Researcher: The surface in question is a patch of strands and loops, with one helix residue joining in. Greasy residues sit at its centre and charged ones around them. It belongs to a bacterial GreA/GreB C-terminal domain-containing protein, from a family known for helping stalled RNA polymerase restart. The binder is a nanobody, and both chains are numbered sequentially.

Target sequence: MQTVAAVVPARARAQAKDRVELGCRVVVREARSRRAHTLTLVSPGEADPERDHISTESPLGQALLGRRLGESITIRAPIGELQYHIIEIT
Starting nanobody: QVQLVESGGRLVQTGGSLRLSCAASGDTISRYIMGWFRQAPGKEREFVAAIDPSGDVTYYADSVAGRFTISRDNAKNTVALQMNSLKPEDTAIYYCAAQRPRLPLISKIYWGQGTQVTVSS

Predicted starting complex, target first:
């Protein structure tokens, strides 16, 4: 008899990662606005900002590489210094 | 594509107040983070203030915090900057800016033409 566990949604099968690395899908939340953003770290030749595919060599990619779930990063942008919390890595 | 026109810049004395206005056209500002930047002669353009699409969250440069107030009126498609306790260091061309609410380093910024503010001693 098949259990309920066999009907796990496809996205529940994605493996959580311990650190941000090339190929990771990362969700960050801006501390003040609480807006969340999903992005994927890719090699420079695969970057596509319109699809939120961010080069590991970009300022944002460099700030995220090697970070763990729950860590924060600070980004200096034209609108000031913004703090983002890493809330998901897969 | 959103277009921005600033107004209200003029000469004021130190300690004075001034209100800048930014009128938007071509798109509604309801979906944009709106902001003000300034550029003094010989300096890089610097951030002054920003306000999120709903108006609930505001951001200010340390140099203007407590003196300047950004506001938006989505129904009139305008953004304002109330500037109090003005100092000579506030002398600059002030630019209105609009940015879609995506990560700042990957979002295009739309700029106005600027309005001159001069604060005399």

What holds the two together at the outset?

Modeller: Mostly CDR3, the third binding loop. L103 lies against target H37, L39, L60 and Y84, with P104 on A77 and L82, L105 on L60 and I75, and I106 on I54. R102 pairs its charge with target E50 and D52. From CDR2, V57 and Y59 cover R32, and the backbone of T58 hydrogen-bonds to it. Framework residues F37 and F47 rest on P78. All of this is computed: a structure prediction model supplies the poses and scores the interface, and nothing is measured in a lab. Each step edits the reference, meaning the best design so far.

Researcher: The first step is V57→T, in CDR2. The valine packs against target R32 and S33. What happens?

Modeller: A predicted loss, so V57 stays. The model finds no reliable placement for T57. The two side chains are similar in size, and the contacts don't explain the drop.

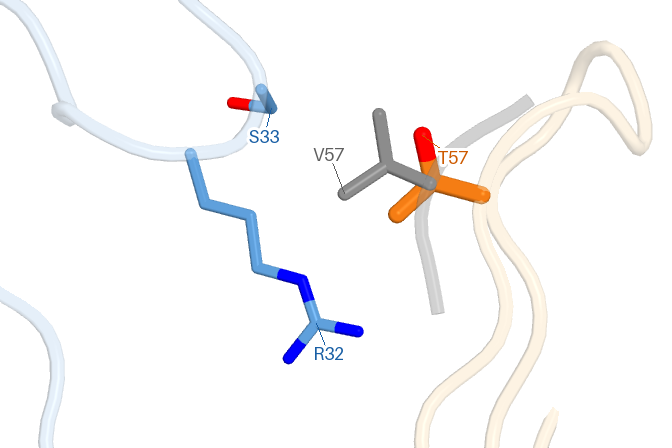
V57→T beside target R32 and S33, with the old side chain in gray, the new one in orange and the target in blue. Throughout, dashed lines are the polar contacts of just the one model drawn; a bond that most other predictions lack is treated as absent in the text.

Researcher: Next is L105→I in CDR3. The leucine sits on target L60 and I75.

Modeller: The variant is inferior by the score, and the reference keeps L105. I105 has no dependable pose. Isoleucine is just as greasy but branches differently, so this spot may be sensitive to shape.

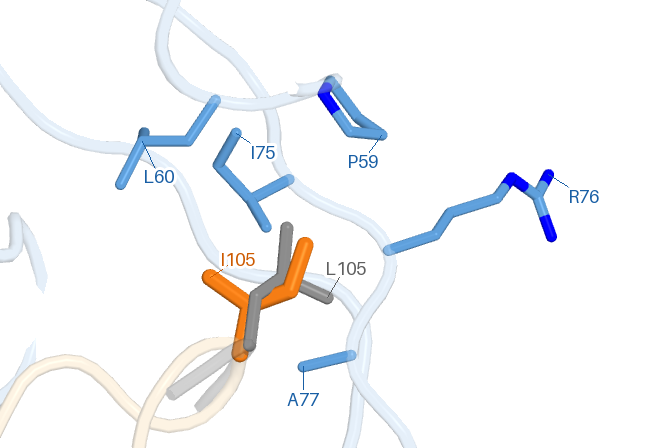
L105→I near target L60, I75 and A77.

Researcher: Now two edits together, V57→T and P104→A. V57 touches R32 and S33 on the target, while P104 in CDR3 covers A77 and L82.

Modeller: Predicted affinity is lower, and neither edit is kept. Both new residues are left without a trustworthy position. Alanine is smaller than proline and may cover less of A77 and L82, but the pair can't be separated here.

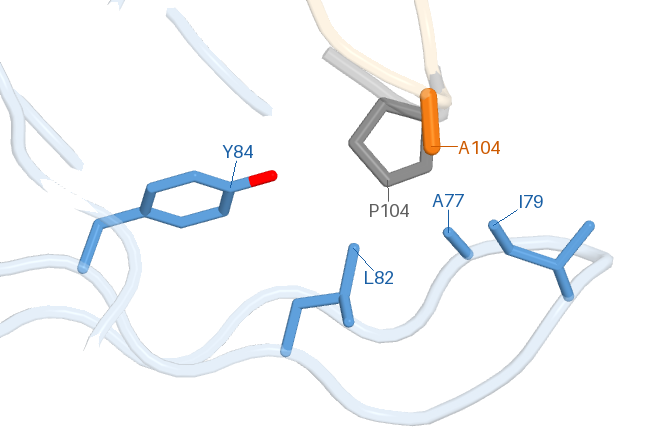
P104→A near target A77, I79, L82 and Y84.

Researcher: The next step pairs L103→I with P104→S. L103 reaches target H37, L39, L60 and Y84, and P104 is the neighbour resting on A77 and L82.

Modeller: Together they are expected to hurt, so the reference is unchanged. Neither new side chain is placed with confidence. Serine brings polarity to a greasy spot, which may contribute, though the step doesn't say which edit matters more.

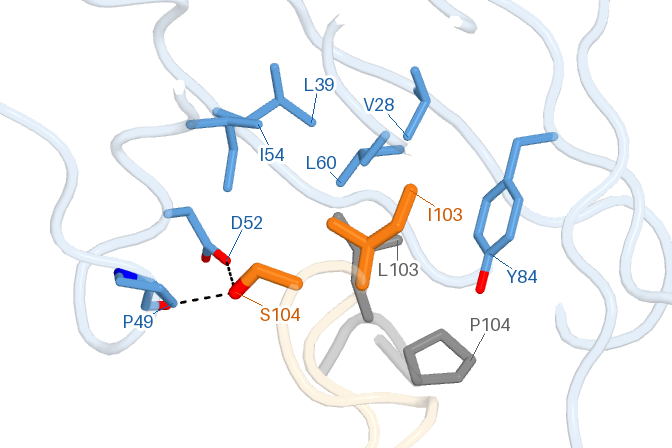
L103→I and P104→S among target residues including L39, L60 and Y84.

Researcher: L105→Q comes next, on its own. The leucine's partners are still target L60 and I75.

Modeller: By the score, this one is inferior too, and L105 remains. Q105 can't be placed reliably. Glutamine is about as long as leucine but polar, a likely mismatch for two greasy partners.

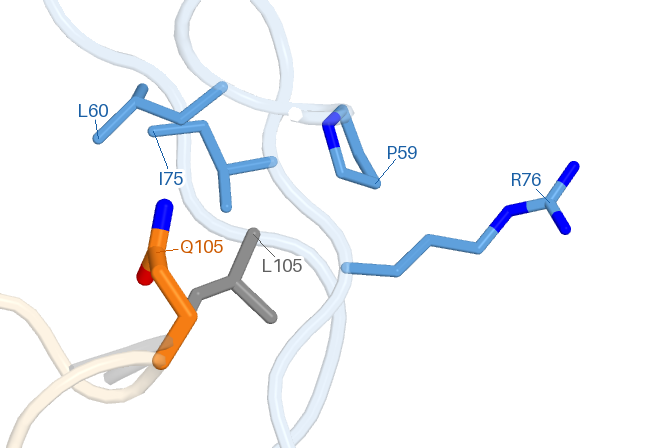
L105→Q near target L60, I75 and R76.

Researcher: What about K108→Y, near the end of CDR3? The lysine has no steady contact with the target.

Modeller: A predicted loss all the same, and K108 stays. The tyrosine's position is uncertain as well. With no contact on either side of the comparison, the interface offers no explanation.

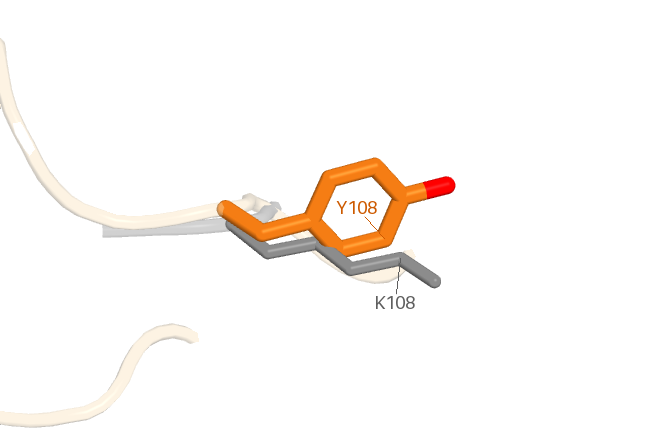
K108→Y, with no target residue close enough to be drawn.

Researcher: Back to CDR2 for V57→M with Y59→E. V57 packs on target R32 and S33. Y59 hydrogen-bonds to E30 and lies over R32 and L82.

Modeller: Predicted affinity falls, and both edits are dropped. The model commits to no pose for M57 or E59. One plausible reason is that glutamate puts a negative charge near the target's own E30, but M57 could share the blame.

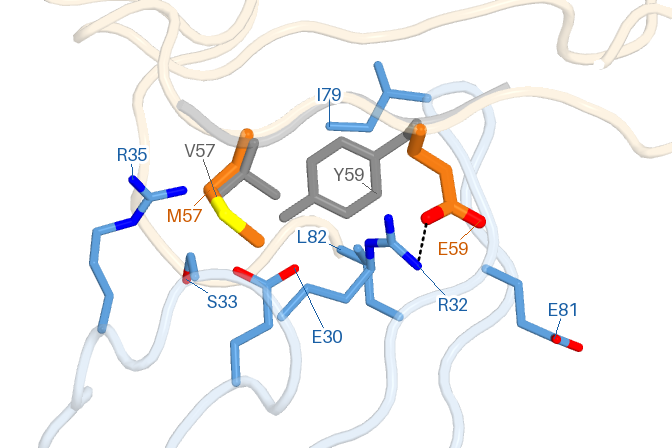
V57→M and Y59→E near target E30, R32, S33 and L82.

Researcher: The next step keeps to CDR2, with D52→Y and T58→V. The binder's D52 makes only slight contact with target R35, and T58 hydrogen-bonds to R32 through its backbone.

Modeller: The pair is expected to hurt, so the reference holds. Y52 and V58 both lack a firm placement. Tyrosine removes a negative charge near the positive R35, which may count against it, though the two edits aren't tested apart.

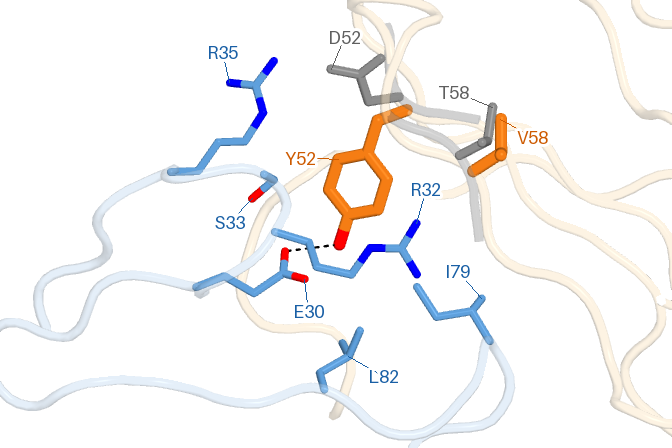
D52→Y and T58→V near target E30, R32 and R35.

Researcher: In CDR3, P101→M and L105→F go in together. P101 packs on target R35, and L105 on L60 and I75.

Modeller: Inferior by the score, and neither is carried forward. M101 and F105 are both poorly resolved. Phenylalanine is bulkier than leucine and may not fit at 105, but M101 can't be ruled out as the cause.

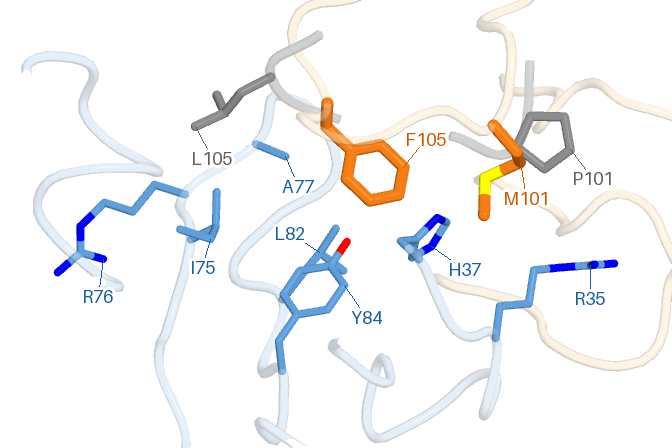
P101→M and L105→F near target R35, H37, I75 and A77.

Researcher: Then L103→I with L105→G. L103 contacts target H37, L39, L60 and Y84, and L105 shares L60 and adds I75.

Modeller: Another predicted loss, leaving the reference as it was. No solid pose emerges for either residue. Glycine has no side chain with which to cover L60 and I75, a likely part of the cost, though I103 changes at the same time.

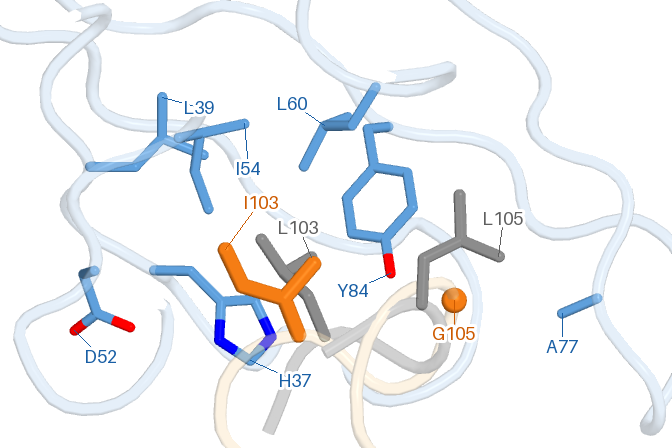
L103→I and L105→G near target H37, L39, L60 and Y84.

Researcher: P104→N is tried alone. The proline is the residue against target A77 and L82.

Modeller: Predicted affinity is lower, and P104 stays. N104 isn't placed with any certainty. Asparagine is polar, which probably suits those two greasy residues poorly.

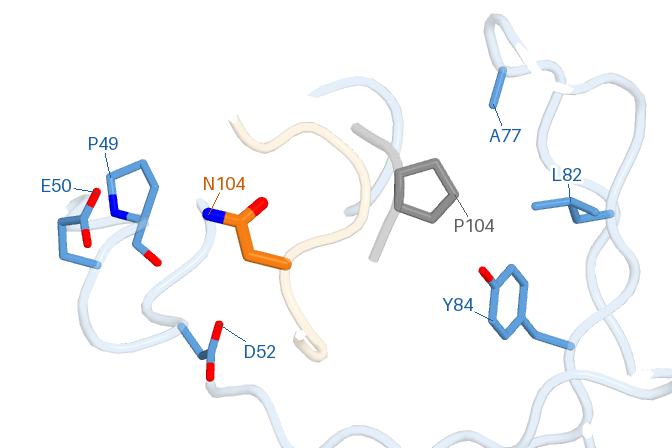
P104→N, laid onto the earlier design's pose, near target P49, D52, A77 and L82.

Researcher: The next step joins L103→P and P104→A. In the reference, L103 covers H37, L39, L60 and Y84 of the target, and P104 covers A77 and L82.

Modeller: This pair is superior by the score, a clear predicted gain, and both edits enter the reference. P103 keeps H37, L39 and Y84 but gives up L60. A104 moves to target P49 and D52. Around them, L105 trades I75 for P49 and E50, I33 gains I79, F47 leaves P78, and R102 loses its salt bridge with E50. Contacts are exchanged rather than simply added, so they don't fully account for the gain, and the credit belongs to the pair.

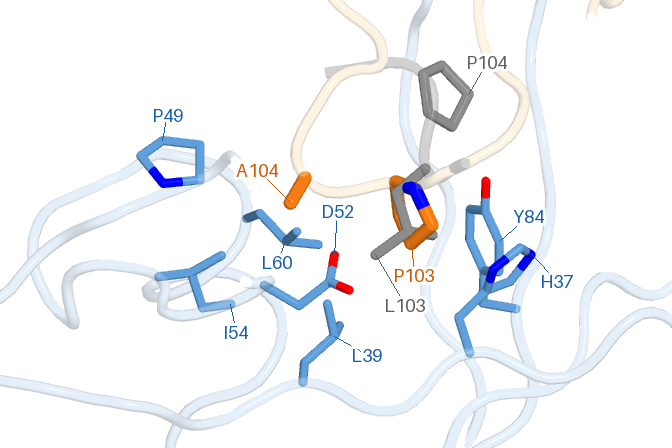
L103→P and P104→A near target H37, L39, P49, D52 and Y84.

Researcher: From that new reference, the edits are P103→T and L105→F. P103 touches target H37, L39 and Y84, and L105 now sits on P49 and E50.

Modeller: A large predicted loss, so P103 and L105 remain. Neither replacement has a believable pose. Threonine is more polar than proline, perhaps a poor match for this mostly greasy contact, but F105 may do as much harm.

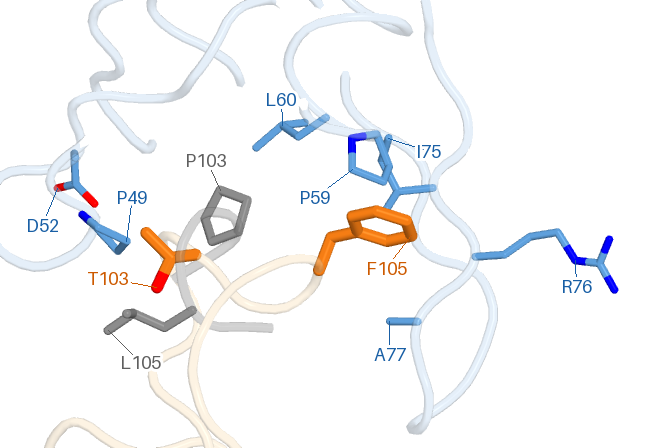
P103→T and L105→F near target P49, D52, L60 and I75.

Researcher: I109→P sits at the far end of CDR3, where the isoleucine packs on target P78.

Modeller: The score barely moves: predicted affinity is about the same, and the reference keeps I109. P109 still packs on P78. Both side chains are nonpolar, which may be all this contact asks for.

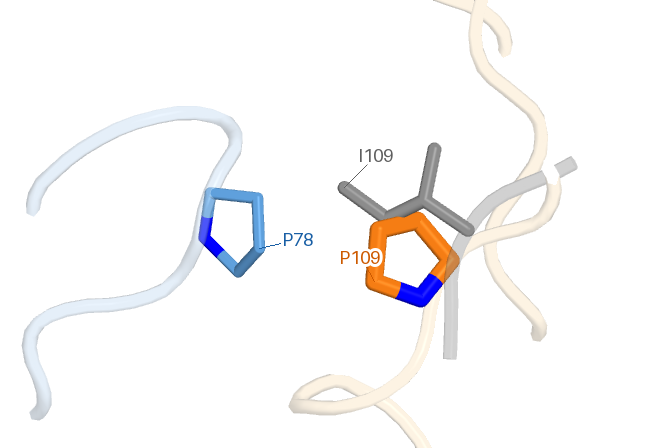
I109→P beside target P78.

Researcher: S107→N is next, also in CDR3. The serine has no steady partner on the target.

Modeller: This edit is expected to help, a clear gain, and N107 joins the reference. The asparagine makes light contact with target R76, A77 and P78. It is larger than serine, which may be what lets it reach them.

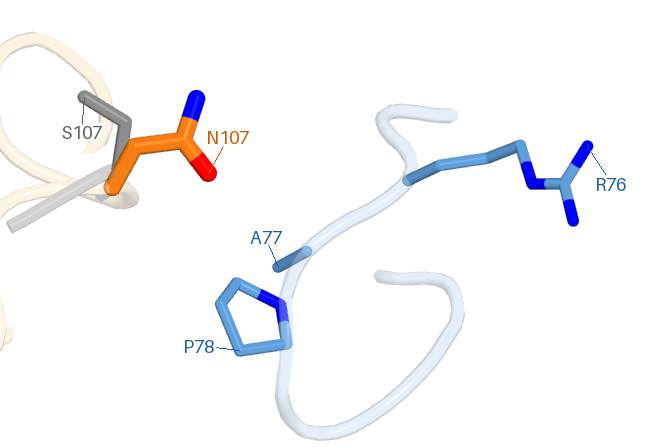
S107→N near target R76, A77 and P78.

Researcher: Now V57→T returns, paired with I106→N. V57 covers target R32 and S33. I106, which began on I54, now packs on A77 and L82.

Modeller: A predicted loss, and both edits are left out. T57 keeps R32 but not S33, N106 only grazes I75, A77 and P78, and a salt bridge between K108 and target E50 disappears. Polar asparagine is probably a weak substitute for isoleucine on a greasy surface, although T57 changes too.

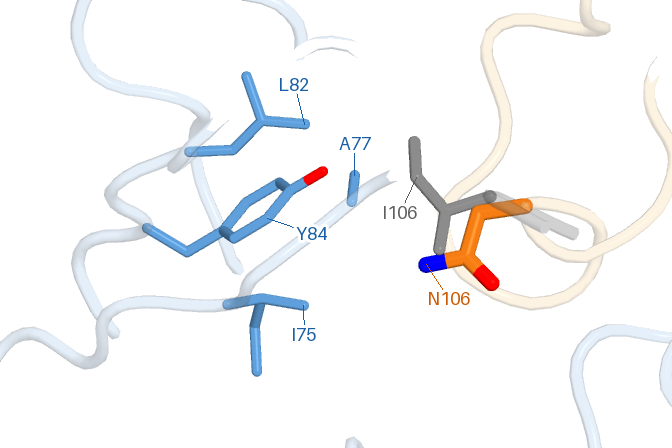
I106→N near target I75, A77, L82 and Y84.

Researcher: V57→T comes once more, this time with Q99→I at the start of CDR3. V57 contacts target R32 and S33, and Q99 lightly touches I79.

Modeller: Far superior by the score, a large predicted gain, and both edits are carried forward. T57 holds R32 and S33, and I99 still only brushes I79. Elsewhere, R100 gains a salt bridge with E50 while K108 loses its own, and P103 swaps L39 for L60. Nonpolar isoleucine should suit I79 better than glutamine does, but such small changes in contact hardly explain so large a gain. Neither edit can claim it alone.

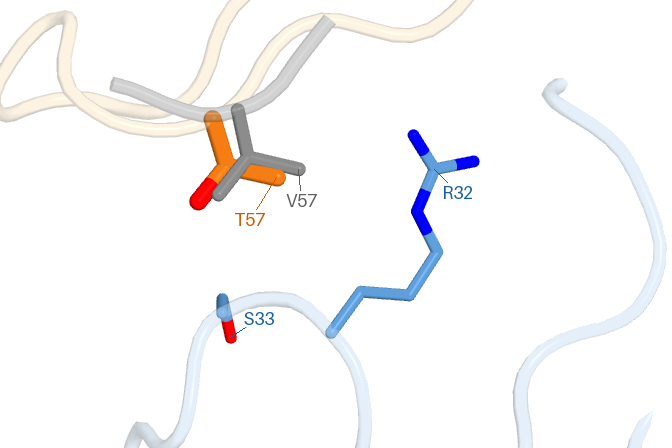
V57→T beside target R32 and S33.

Researcher: Next, I99→K and P103→T. I99 lies lightly on target I79, and P103 packs on H37, L60 and Y84.

Modeller: Predicted affinity is far lower, so I99 and P103 stay. Neither new residue settles into a clear position. Both edits put more polar side chains where nonpolar ones met the target, a likely reason, though their shares are unknown.

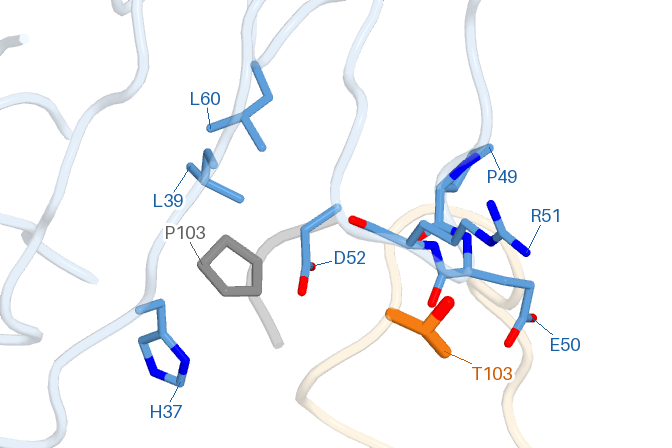
P103→T, laid onto the earlier design's pose, near target H37, L39, P49 and L60.

Researcher: That is the last step. Where does the reference end up?

Modeller: It carries V57→T, Q99→I, L103→P, P104→A and S107→N, and by prediction it is far superior to the start, with a confidently modelled interface.

Final nanobody: QVQLVESGGRLVQTGGSLRLSCAASGDTISRYIMGWFRQAPGKEREFVAAIDPSGDTTYYADSVAGRFTISRDNAKNTVALQMNSLKPEDTAIYYCAAIRPRPALINKIYWGQGTQVTVSS

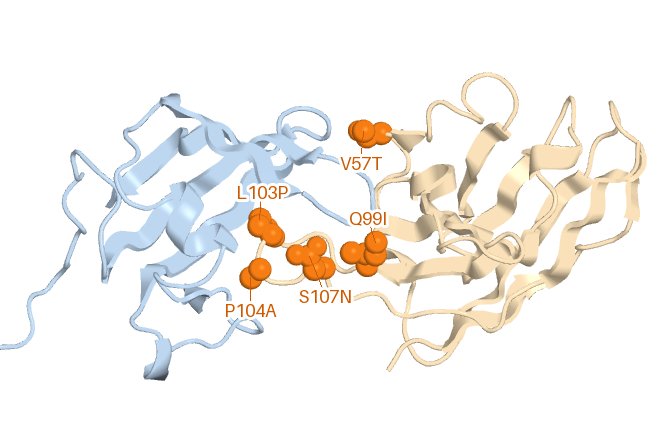
The whole final complex, with the target in pale blue, the binder in pale orange and the side chains that differ from the start as orange spheres.

Researcher: So what does this target want from a binder?

Modeller: The predictions favor a compact, nonpolar CDR3. At 103, proline serves H37, L60 and Y84, and threonine goes with a large loss both times, each time beside another edit. At 104, alanine works next to P103, while asparagine alone is worse. Leucine is the safest choice at 105: isoleucine and glutamine each lose alone, and phenylalanine and glycine lose in company. Position 106 favors a greasy side chain for A77 and L82, and 99 seems to favor one near I79, though both lessons come from paired edits. At 109, isoleucine and proline serve P78 equally well.

The acidic pair, E50 and D52, calls for positive charge. R100 and R102 supply it in the final model, though no step edits either one. In CDR2, Y59 covers R32 and I79, and a negative charge there looks unwise so close to E30. Threonine at 57 depends on its surroundings: it loses alone in the starting design, yet belongs to the best one. The things to avoid, then, are polar side chains against the greasy centre and changes at L105.